The chemical problem here is a mixed surface. The target offers a greasy patch of aromatic and aliphatic side chains, spread over strands and a neighbouring helix. Around it lie a polar loop rich in serine and a cluster of acidic residues. A binder must cover the grease, satisfy the polar rim and answer the negative charge, all at once. The target is a KTSC domain-containing protein from Agrobacterium, and the binder is a nanobody, a single antibody domain that makes contact mainly through three loops, CDR1, CDR2 and CDR3. All structures here are modelled, and every stated effect on binding comes from a computed score of the interface, not from a laboratory measurement.

Target sequence: MIIKETDRFLKTEEEHEVYVIYWVDGVRHYYIIPKGFDGFSARRDRDNISVVDNRISKGFRLIRSSSGNDMLLHEALLEGDLLDRLLEPQDPEAVQEFKKKLELNDEKPALF

Starting nanobody sequence: EVQLVESGGGLVQAGGSLRLSCVASGITSLRFYVAWYRQPPGNERDWVATIIGGETSYADSVKGRFTVSRDNAKNTLYLQMNSLEPEDTATYYCWDGLRQIWGQGTLVTVSS

In silico complex, binder last:
């Protein structure tokens, strides 16, 4: 999934790959890695955010609950402490480790 | 193996308060996506409260009376229950959303 973020004051547009999506009280939230960041940055659905590619790549898992607080994340984030390291404290090695796991997952045969 | 253990249940008078705790064994449990559920006697398990990412969400029946919180250093999830009513009588369960595991439950009985 790719989102576009616009800034009306700077008149800029940036596209971001999304690694985590979750819903809280009907509001969609995204986790991205902005250029030059050492971890995840949070975004929520707002007027300056649009989905430009809604396709979900291989290796994403859907976690559903009766609360309606559903979550979609790449399965690599479920390994060890990688999600915690990407959330806090931010760590450039965590970002590199995660991106390497994404590349390896893209090389695996499709599981259907 | 990861286990979740709830505590802090007991008998309380209506209008009273209790604080439930859920302690996890294991390195990465009770992270990011965690919840409290309850099962009233003779009924199905109902959602109570969720922490997902940096957000909290509550069932309408407990809003303003219950507060969910987490201590990452202690790997512990809390439920502060105030202004308890007889209808809050249930077995309360902790849930780890990422690992999809349940605790054993702790009984809360609210007397009139």
């Amino acid at each position: 999934m790719i989102i576009k973020e616009t800034d009306r004051f700077l008149k800029t547009e940036e596209e971001h790959e999304v690694y985590v999506i979750y819903w809280v009280d009907g509001v969609r939230h995204y986790y991205i890695i902005p250029k030059g960041f050492d971890g995840f940055s949070a975004r929520r659905d707002r007027d300056n955010i649009s989905v430009v590619d809604n396709r979900i790549s291989k290796g994403f898992r859907l976690i559903r609950s009766s609360s309606g607080n559903d979550m979609l994340l790449h399965e690599a984030l479920l390994e060890g402490d990688l999600l915690d390291r990407l959330l806090e404290p931010q760590d450039p090695e965590a970002v590199q480790e995660f991106k390497k796991k994404l590349e390896l997952n893209d090389e695996k045969p499709a599981l259907f | 193996e990861v286990q979740l253990v709830e505590s802090g249940g007991g008998l309380v008078q209506a209008g009273g308060s209790l604080r439930l705790s859920c302690v996890a064994s294991g390195i990465t449990s009770l992270r990011f996506y965690v919840a409290w559920y309850r099962q009233p006697p003779g009924n199905e398990r109902d959602w109570v409260a969720t922490i997902i990412g940096g957000e909290t969400s509550y069932a309408d029946s407990v809003k303003g009376r219950f507060t969910v919180s987490r201590d990452n250093a202690k790997n512990t999830l809390y439920l502060q229950m105030n202004s308890l009513e007889p209808e809050d009588t249930a077995t309360y369960y902790c849930w780890d959303g990422l690992r999809q595991i349940w605790g054993q439950g702790t009984l809360v009985t609210v007397s009139s």

Residues are numbered sequentially along each chain. In the starting model, the binder's CDR1 supplies R31, which forms a salt bridge with the target's D84; F32, which lies against Y22, Y31, M71, L83 and L87; and Y33, which rests on I63, N69 and M71 and hydrogen-bonds to S65 and to the backbone of N69. From CDR2, I52 covers Y22 and M71, while E55 sits near V24 and H29. From CDR3, L98 meets M71 and L78. This design is the first running best.

Relative to the running best, is the L98I mutant, changed in CDR3, a tighter or a looser binder of the target?

Result: Neither; predicted affinity matches the reference, and the running best stays as it is. The binder's L98 touches the target's M71 and L78, whereas I98 rests on L83 instead. Elsewhere, the binder's R31 gains a salt bridge with the target's E88. Leucine and isoleucine are equally greasy and similar in size, which probably explains why the swap is tolerated.

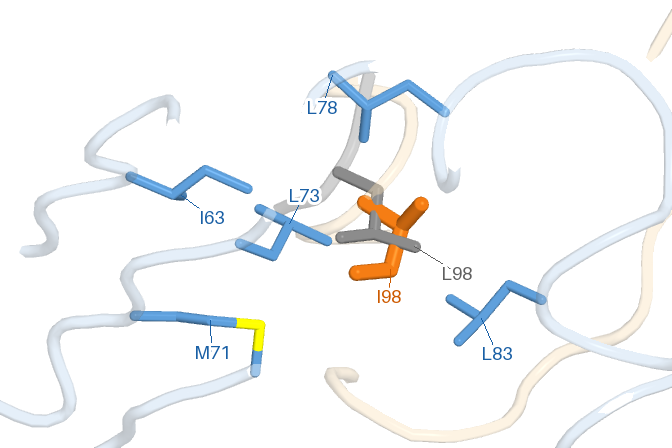
L98I, with the old side chain in gray, the new one in orange and the target's I63, M71, L73, L78 and L83 in blue. Each close-up shows one of several predicted models, with close polar atoms joined by dashes; some don't hold up in repeat predictions, and the text doesn't count them.

Does Y33H, in the middle of the binder's CDR1, favour binding or disfavour it?

Result: It disfavours it, by a plain margin in the prediction, so Y33 stays. The tyrosine lies on the target's I63, N69 and M71 and hydrogen-bonds to S65 and to the backbone of N69. The histidine keeps the N69 backbone bond and its contacts with N69 and M71, but loses S65 and I63. New contacts from the binder's Y37 to S66 and Q100 to I63 do not make up for this. Histidine is smaller and more polar, so it probably covers the greasy part of the site less well.

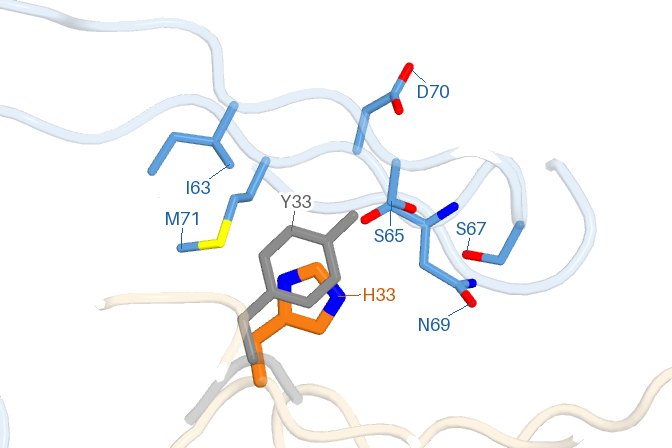
Y33H beside the target's I63, S65, S67, N69, D70 and M71.

Is binding lost with the double mutant F32I and L98D, one mutation in CDR1 and one in CDR3?

Result: Yes, predicted binding declines sharply, and neither mutation is kept. In the running best, F32 spans the target's V20, Y22, Y31, M71, L83 and L87, and L98 covers M71 and L78. In the mutant, neither new side chain can be placed reliably. An acid at 98 would put negative charge against a greasy patch, a likely source of trouble, but the pair cannot show how much each mutation contributes.

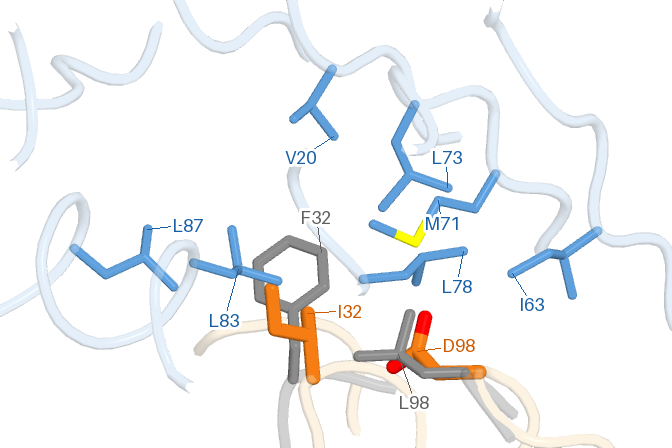
F32I and L98D, laid onto the earlier design's pose, with the target's V20, I63, M71, L73, L78, L83 and L87.

If you have time, could you check whether Y33E together with L98F, in CDR1 and CDR3, gives the target a stronger partner than the running best?

Result: No, a much weaker one by prediction, and the running best is unchanged. The contacts of Y33 with I63, S65, N69 and M71, and those of L98 with M71 and L78, have no dependable replacement, because the model settles on no trustworthy position for E33 or F98. Glutamate swaps an aromatic ring for a charged chain, which probably suits the greasy I63 and M71 poorly. The share owed to F98 remains open.

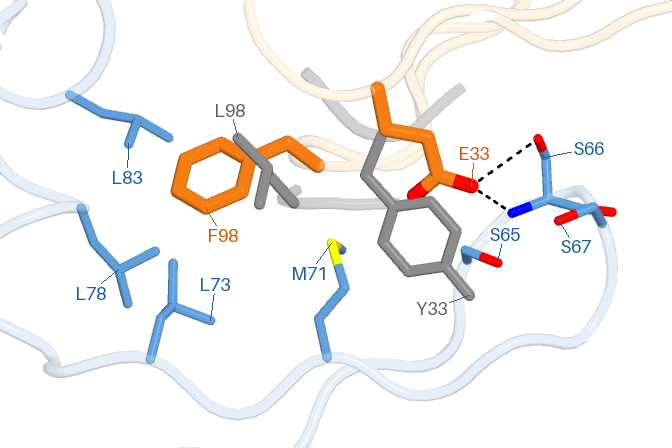
Y33E and L98F near the target's S65, S66, S67, M71, L73, L78 and L83.

Relative to the running best, is the mutant carrying F32W and Y33R, neighbours in CDR1, a tighter or a looser binder?

Result: Looser, and by a wide predicted margin; both original residues stay. F32 and Y33 together cover much of the target's greasy surface, from Y22 and Y31 to I63 and M71, and Y33 adds polar bonds at S65 and N69. Neither W32 nor R33 has a position the model can vouch for. Tryptophan is bulkier than phenylalanine and arginine brings a charge, so either could be at fault, and this mutant does not separate them.

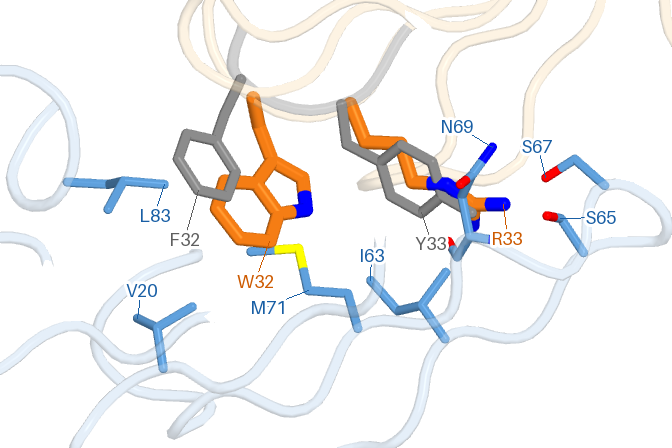
F32W and Y33R, laid onto the earlier design's pose, with the target's V20, I63, S65, S67, N69, M71 and L83.

Does Y33R, made alone in CDR1, favour binding or disfavour it?

Result: It strongly disfavours it in the prediction, and Y33 stays. The tyrosine's contacts with the target's I63, N69 and M71, and its hydrogen bonds to S65 and the N69 backbone, give way to an arginine with no reliable placement. A likely reason is that a charged, flexible chain replaces an aromatic one beside greasy residues. Arginine at 33 is therefore enough by itself for a large predicted loss, while tryptophan at 32 remains unjudged.

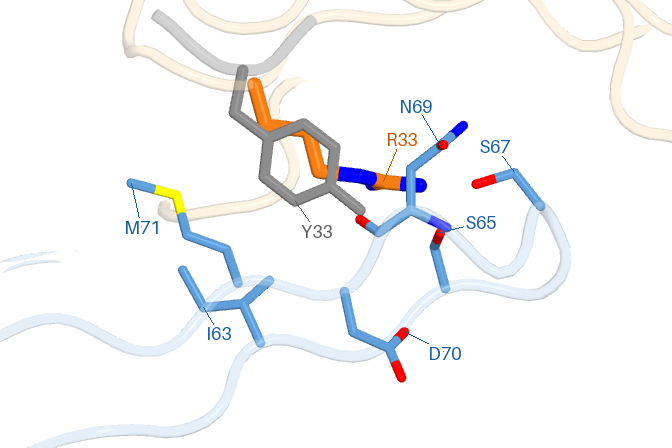
Y33R, laid onto the earlier design's pose, with the target's I63, S65, S67, N69, D70 and M71.

Is binding lost with T28Q and E55F, a mutation in CDR1 paired with one in CDR2?

Result: No, it is gained: predicted binding is plainly better, and this mutant becomes the running best, carrying Q28 and F55 forward. Q28 still rests on the target's D81, as T28 did. F55 keeps E55's contacts with V24 and H29 and adds Y22. The binder's S57 now hydrogen-bonds to N69 and its Q100 to R61, though T50 loses its contacts with N69 and Y33 no longer lies against that residue. An aromatic ring probably suits Y22 and V24 better than a charged glutamate does, but the two mutations came together and the credit cannot be divided.

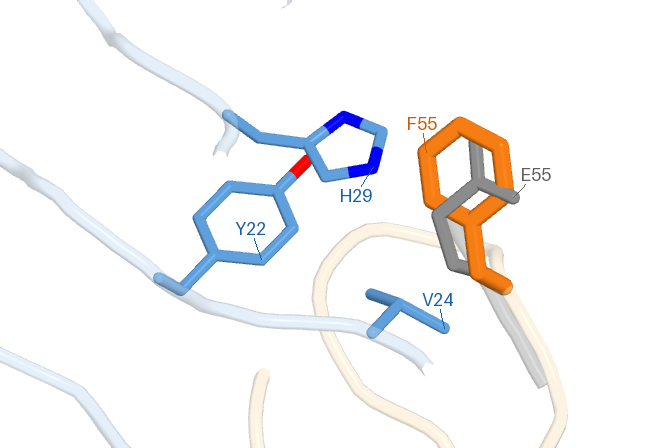
E55F with the target's Y22, V24 and H29.

If you have time, could you check whether G54I, in CDR2, gives the target a stronger partner than the running best?

Result: No, a far weaker one by prediction, so G54 stays. Neither the glycine nor the isoleucine holds a steady contact with the target. The only recorded change is elsewhere, where the binder's Q100 loses its hydrogen bond to R61. That seems too little to account for so large a drop. Perhaps the loop has no room for a bulky side chain, but the contacts do not show it.

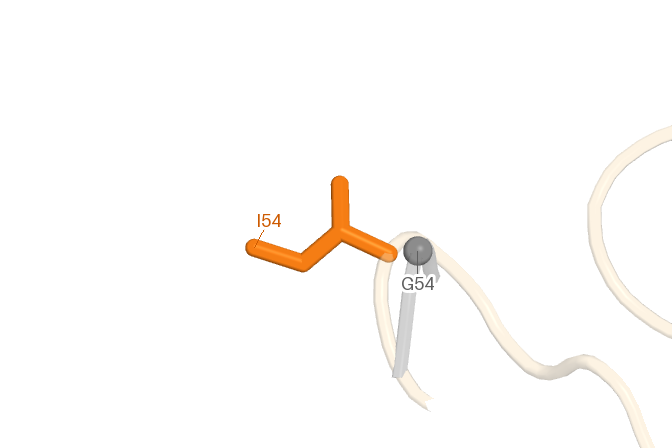
G54I, with no target residue close enough to be drawn.

Relative to the running best, which now carries Q28 and F55, is the F32I mutant, changed in CDR1, a tighter or a looser binder?

Result: Tighter, by a plain predicted margin; it becomes the running best, and I32 is carried forward. F32 lies against the target's Y22, Y31, M71 and L87. I32 gives up the two tyrosines, keeps M71 and L87, and adds L83. Around it, the binder's Y33 gains contact with N69 and D70 and I52 reaches V24, while L98 lets go of M71. A compact aliphatic chain probably fits well among leucines and a methionine. F32I also appeared in the failed pair with L98D, which casts more suspicion on the aspartate, although the background was different.

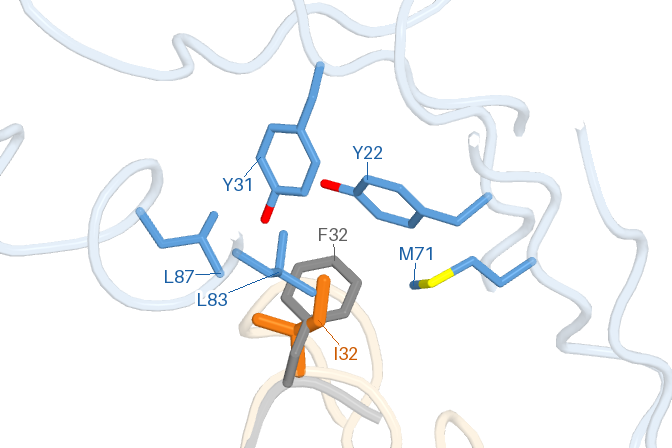
F32I with the target's Y22, Y31, M71, L83 and L87.

Does Y33H in CDR1, now tried beside I32, favour binding or disfavour it?

Result: It disfavours it, and the predicted loss is large, so Y33 stays. In this background the tyrosine touches the target's I63, N69, D70 and M71 and hydrogen-bonds to the backbone of I63 and N69. The model gives the histidine no dependable position. As before, a smaller, more polar ring is probably a poor stand-in for tyrosine. The predicted penalty is heavier than in the starting background.

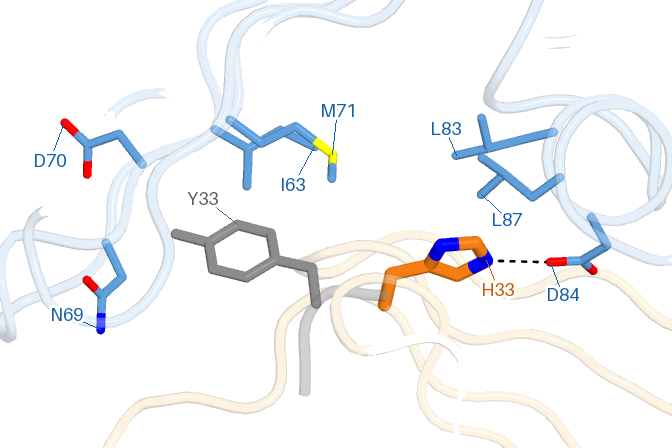
Y33H with the target's I63, N69, D70, M71, L83, D84 and L87.

Is binding lost with I32F and F55V, which restore the original CDR1 residue and shrink the one in CDR2?

Result: Yes, predicted binding falls steeply, and I32 and F55 remain. F32 recovers the target's Y22 and Y31 while still touching M71, L83 and L87, so position 32 gains contacts. V55, however, keeps only V24, losing Y22 and H29. The binder's Y33 gains a hydrogen bond to S65 but leaves N69 and D70; I52 leaves M71, and L98 regains it. Valine's smaller size probably explains the thinner cover at 55, but the pair does not reveal which mutation costs more.

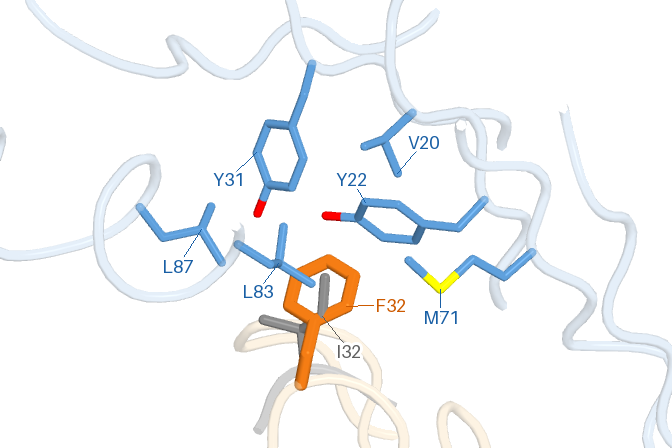
I32F with the target's V20, Y22, Y31, M71, L83 and L87.

If you have time, could you check whether G54I in CDR2, now in the background with I32, gives a stronger partner than the running best?

Result: No, a weaker one; the predicted loss is plain, though milder than in the earlier background, and G54 stays. Again neither residue makes a steady contact with the target, and no other contact is recorded as changing. The contacts therefore leave the result unexplained. A strain within the binder's own loop is possible, but only a guess.

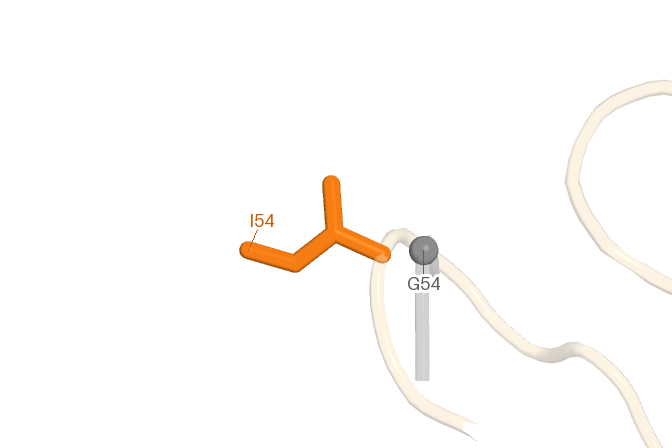
G54I, with no target residue close enough to be drawn.

Relative to the running best, is the G97L mutant, changed in CDR3, a tighter or a looser binder?

Result: Looser, with a large predicted loss, and G97 stays. The glycine makes only marginal contact with the target's I63, and the leucine has no position the model supports. Greasiness alone should not be a problem next to an isoleucine, so the likelier obstacle is size: leucine needs space that glycine does not.

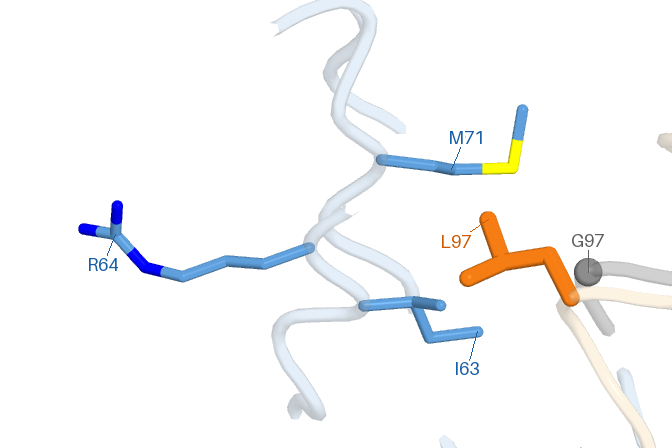
G97L, laid onto the earlier design's pose, with the target's I63, R64 and M71.

Does I52V, a small trim in CDR2, favour binding or disfavour it?

Result: It disfavours it, and strongly so in the prediction; I52 stays. The isoleucine lies against the target's Y22, V24, N69 and M71, while the valine cannot be placed with confidence. Valine is just as aliphatic but slightly smaller, so it probably fills the spot less completely. Even so, the size of the drop is surprising for so modest a change.

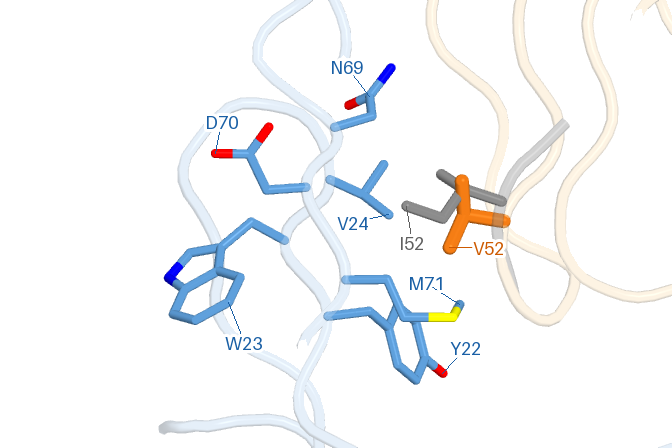
I52V with the target's Y22, W23, V24, N69, D70 and M71.

Is binding lost with L98F, made alone in CDR3?

Result: Yes, predicted binding declines greatly, and L98 stays. Contact at the position itself actually widens: L98 meets only the target's L78, whereas F98 reaches L73, L77, L78 and L83. The binder's Y33 also gains a hydrogen bond to S65. Against that, R31 no longer lies against D84, and Y33 leaves D70. The larger aromatic ring may disturb its neighbours, but the contacts do not fully explain a loss of this size.

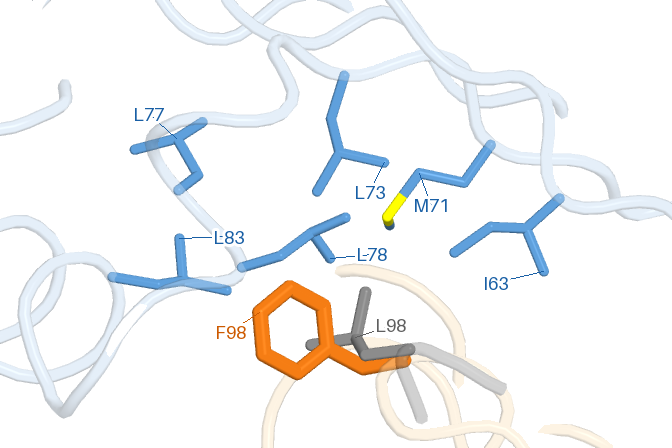
L98F with the target's I63, M71, L73, L77, L78 and L83.

If you have time, could you check whether Y33R with F55M, in CDR1 and CDR2, gives the target a stronger partner than the running best?

Result: No, a far weaker one by prediction, and neither mutation is kept. Y33's contacts with I63, N69, D70 and M71, and F55's with Y22, V24 and H29, are not dependably replaced, since the model is unsure of both new side chains. Arginine at 33 already proved costly alone in the starting background, and its charge is probably a burden here too. Methionine at 55 cannot be judged from this pair.

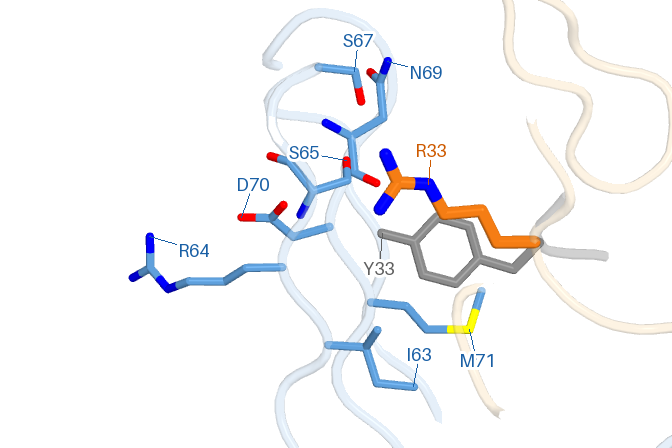
Y33R, laid onto the earlier design's pose, with the target's I63, R64, S65, S67, N69, D70 and M71.

Relative to the running best, is the mutant with I32L and Y33R, side by side in CDR1, a tighter or a looser binder?

Result: Looser, again by a large predicted margin, so I32 and Y33 remain. I32 rests on the target's M71, L83 and L87, and Y33 covers I63, N69, D70 and M71. Neither L32 nor R33 has a reliable position. Leucine is chemically close to isoleucine, so the charged arginine is the likelier culprit, but leucine at 32 has no test of its own.

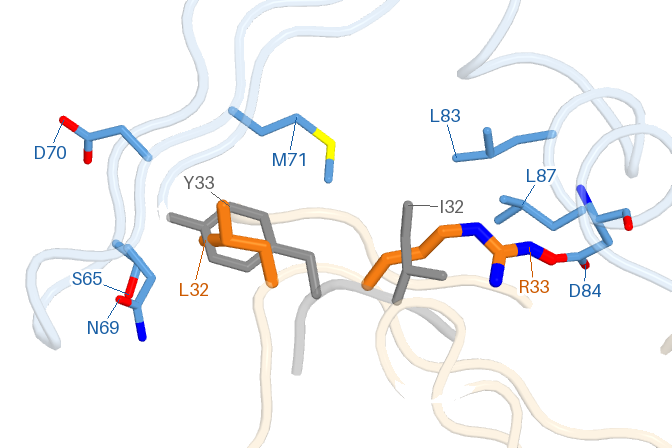
Y33R and I32L with the target's S65, N69, D70, M71, L83, D84 and L87.

Does the pair F55G and R99K, in CDR2 and CDR3, favour binding or disfavour it?

Result: It favours it, by a plain predicted margin, and the mutant becomes the running best with G55 and K99. F55 lies on the target's Y22, V24 and H29, and G55 keeps little more than a brush with V24. Position 99 has no steady contact before or after, and its positive charge is retained. The binder's Q28 gains hydrogen bonds to the backbone of L77 and L82 and a contact with G80, while Y33 leaves D70, I52 leaves V24 and W95 leaves I63. The new polar bonds at Q28 may outweigh the lost greasy contact, but how the two mutations bring this about is unclear.

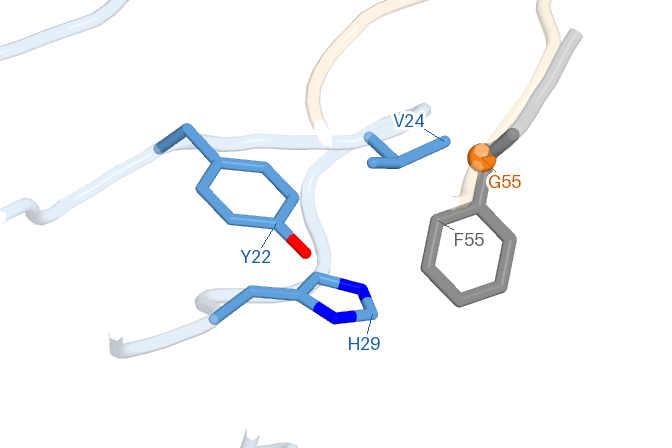
F55G with the target's Y22, V24 and H29.

That mutant is the overall best. It differs from the starting nanobody by T28Q, F32I, E55G and R99K, and its predicted binding is far better than the start's.

Final nanobody sequence: EVQLVESGGGLVQAGGSLRLSCVASGIQSLRIYVAWYRQPPGNERDWVATIIGGGTSYADSVKGRFTVSRDNAKNTLYLQMNSLEPEDTATYYCWDGLKQIWGQGTLVTVSS

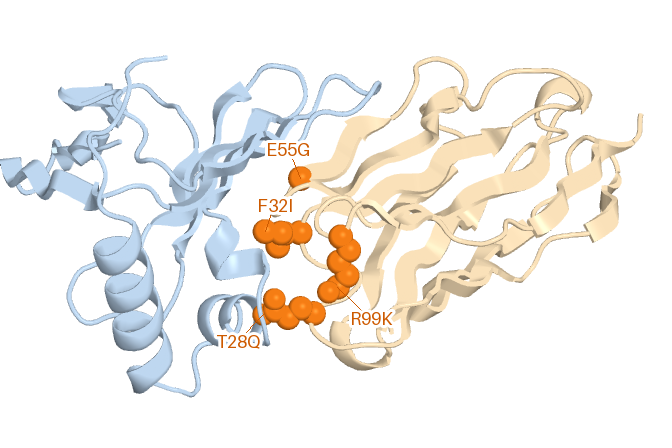
The whole final complex, with the target in pale blue, the binder in pale orange and the side chains that differ from the start as orange spheres.

What does this target want from a binder? The predictions favour a greasy core made by I32, I52 and L98 of the nanobody. In the final model I32 covers the target's Y31, M71, L83 and L87; I52 covers Y22, N69, D70 and M71; and L98 covers L73 and L78. Medium-sized aliphatic chains suit these places. At 32, isoleucine is predicted to beat phenylalanine in the one direct comparison, while tryptophan and leucine were tried only beside a damaging arginine. At 52, even valine is predicted to cost a great deal. At 98, isoleucine matches leucine in the starting background, phenylalanine is predicted to be much worse, and aspartate is suspect but was never tested alone.

Position 33 asks for tyrosine, which combines an aromatic face for I63 and M71 with hydrogen bonds to S65 and the N69 backbone. Histidine and arginine are each predicted to do worse alone, and glutamate failed in a pair.

Towards the helix, the model favours polar and positive chemistry. Q28 hydrogen-bonds to the backbone of the target's L77, G80, L82, L83 and D84, though its mutation arrived with another. R31 pairs with D84; it was never varied, but its positive charge suits the acids there.

Glycines at 54 and 97 are best left alone, since larger side chains are predicted to hurt at both. G54 also makes a backbone hydrogen bond to Y22 in the final model. Position 55 stays open: phenylalanine and then glycine each came with a predicted gain, but always in company. The things to avoid are charge at 33, extra bulk at 54, 97 and 98, and any trimming at 52.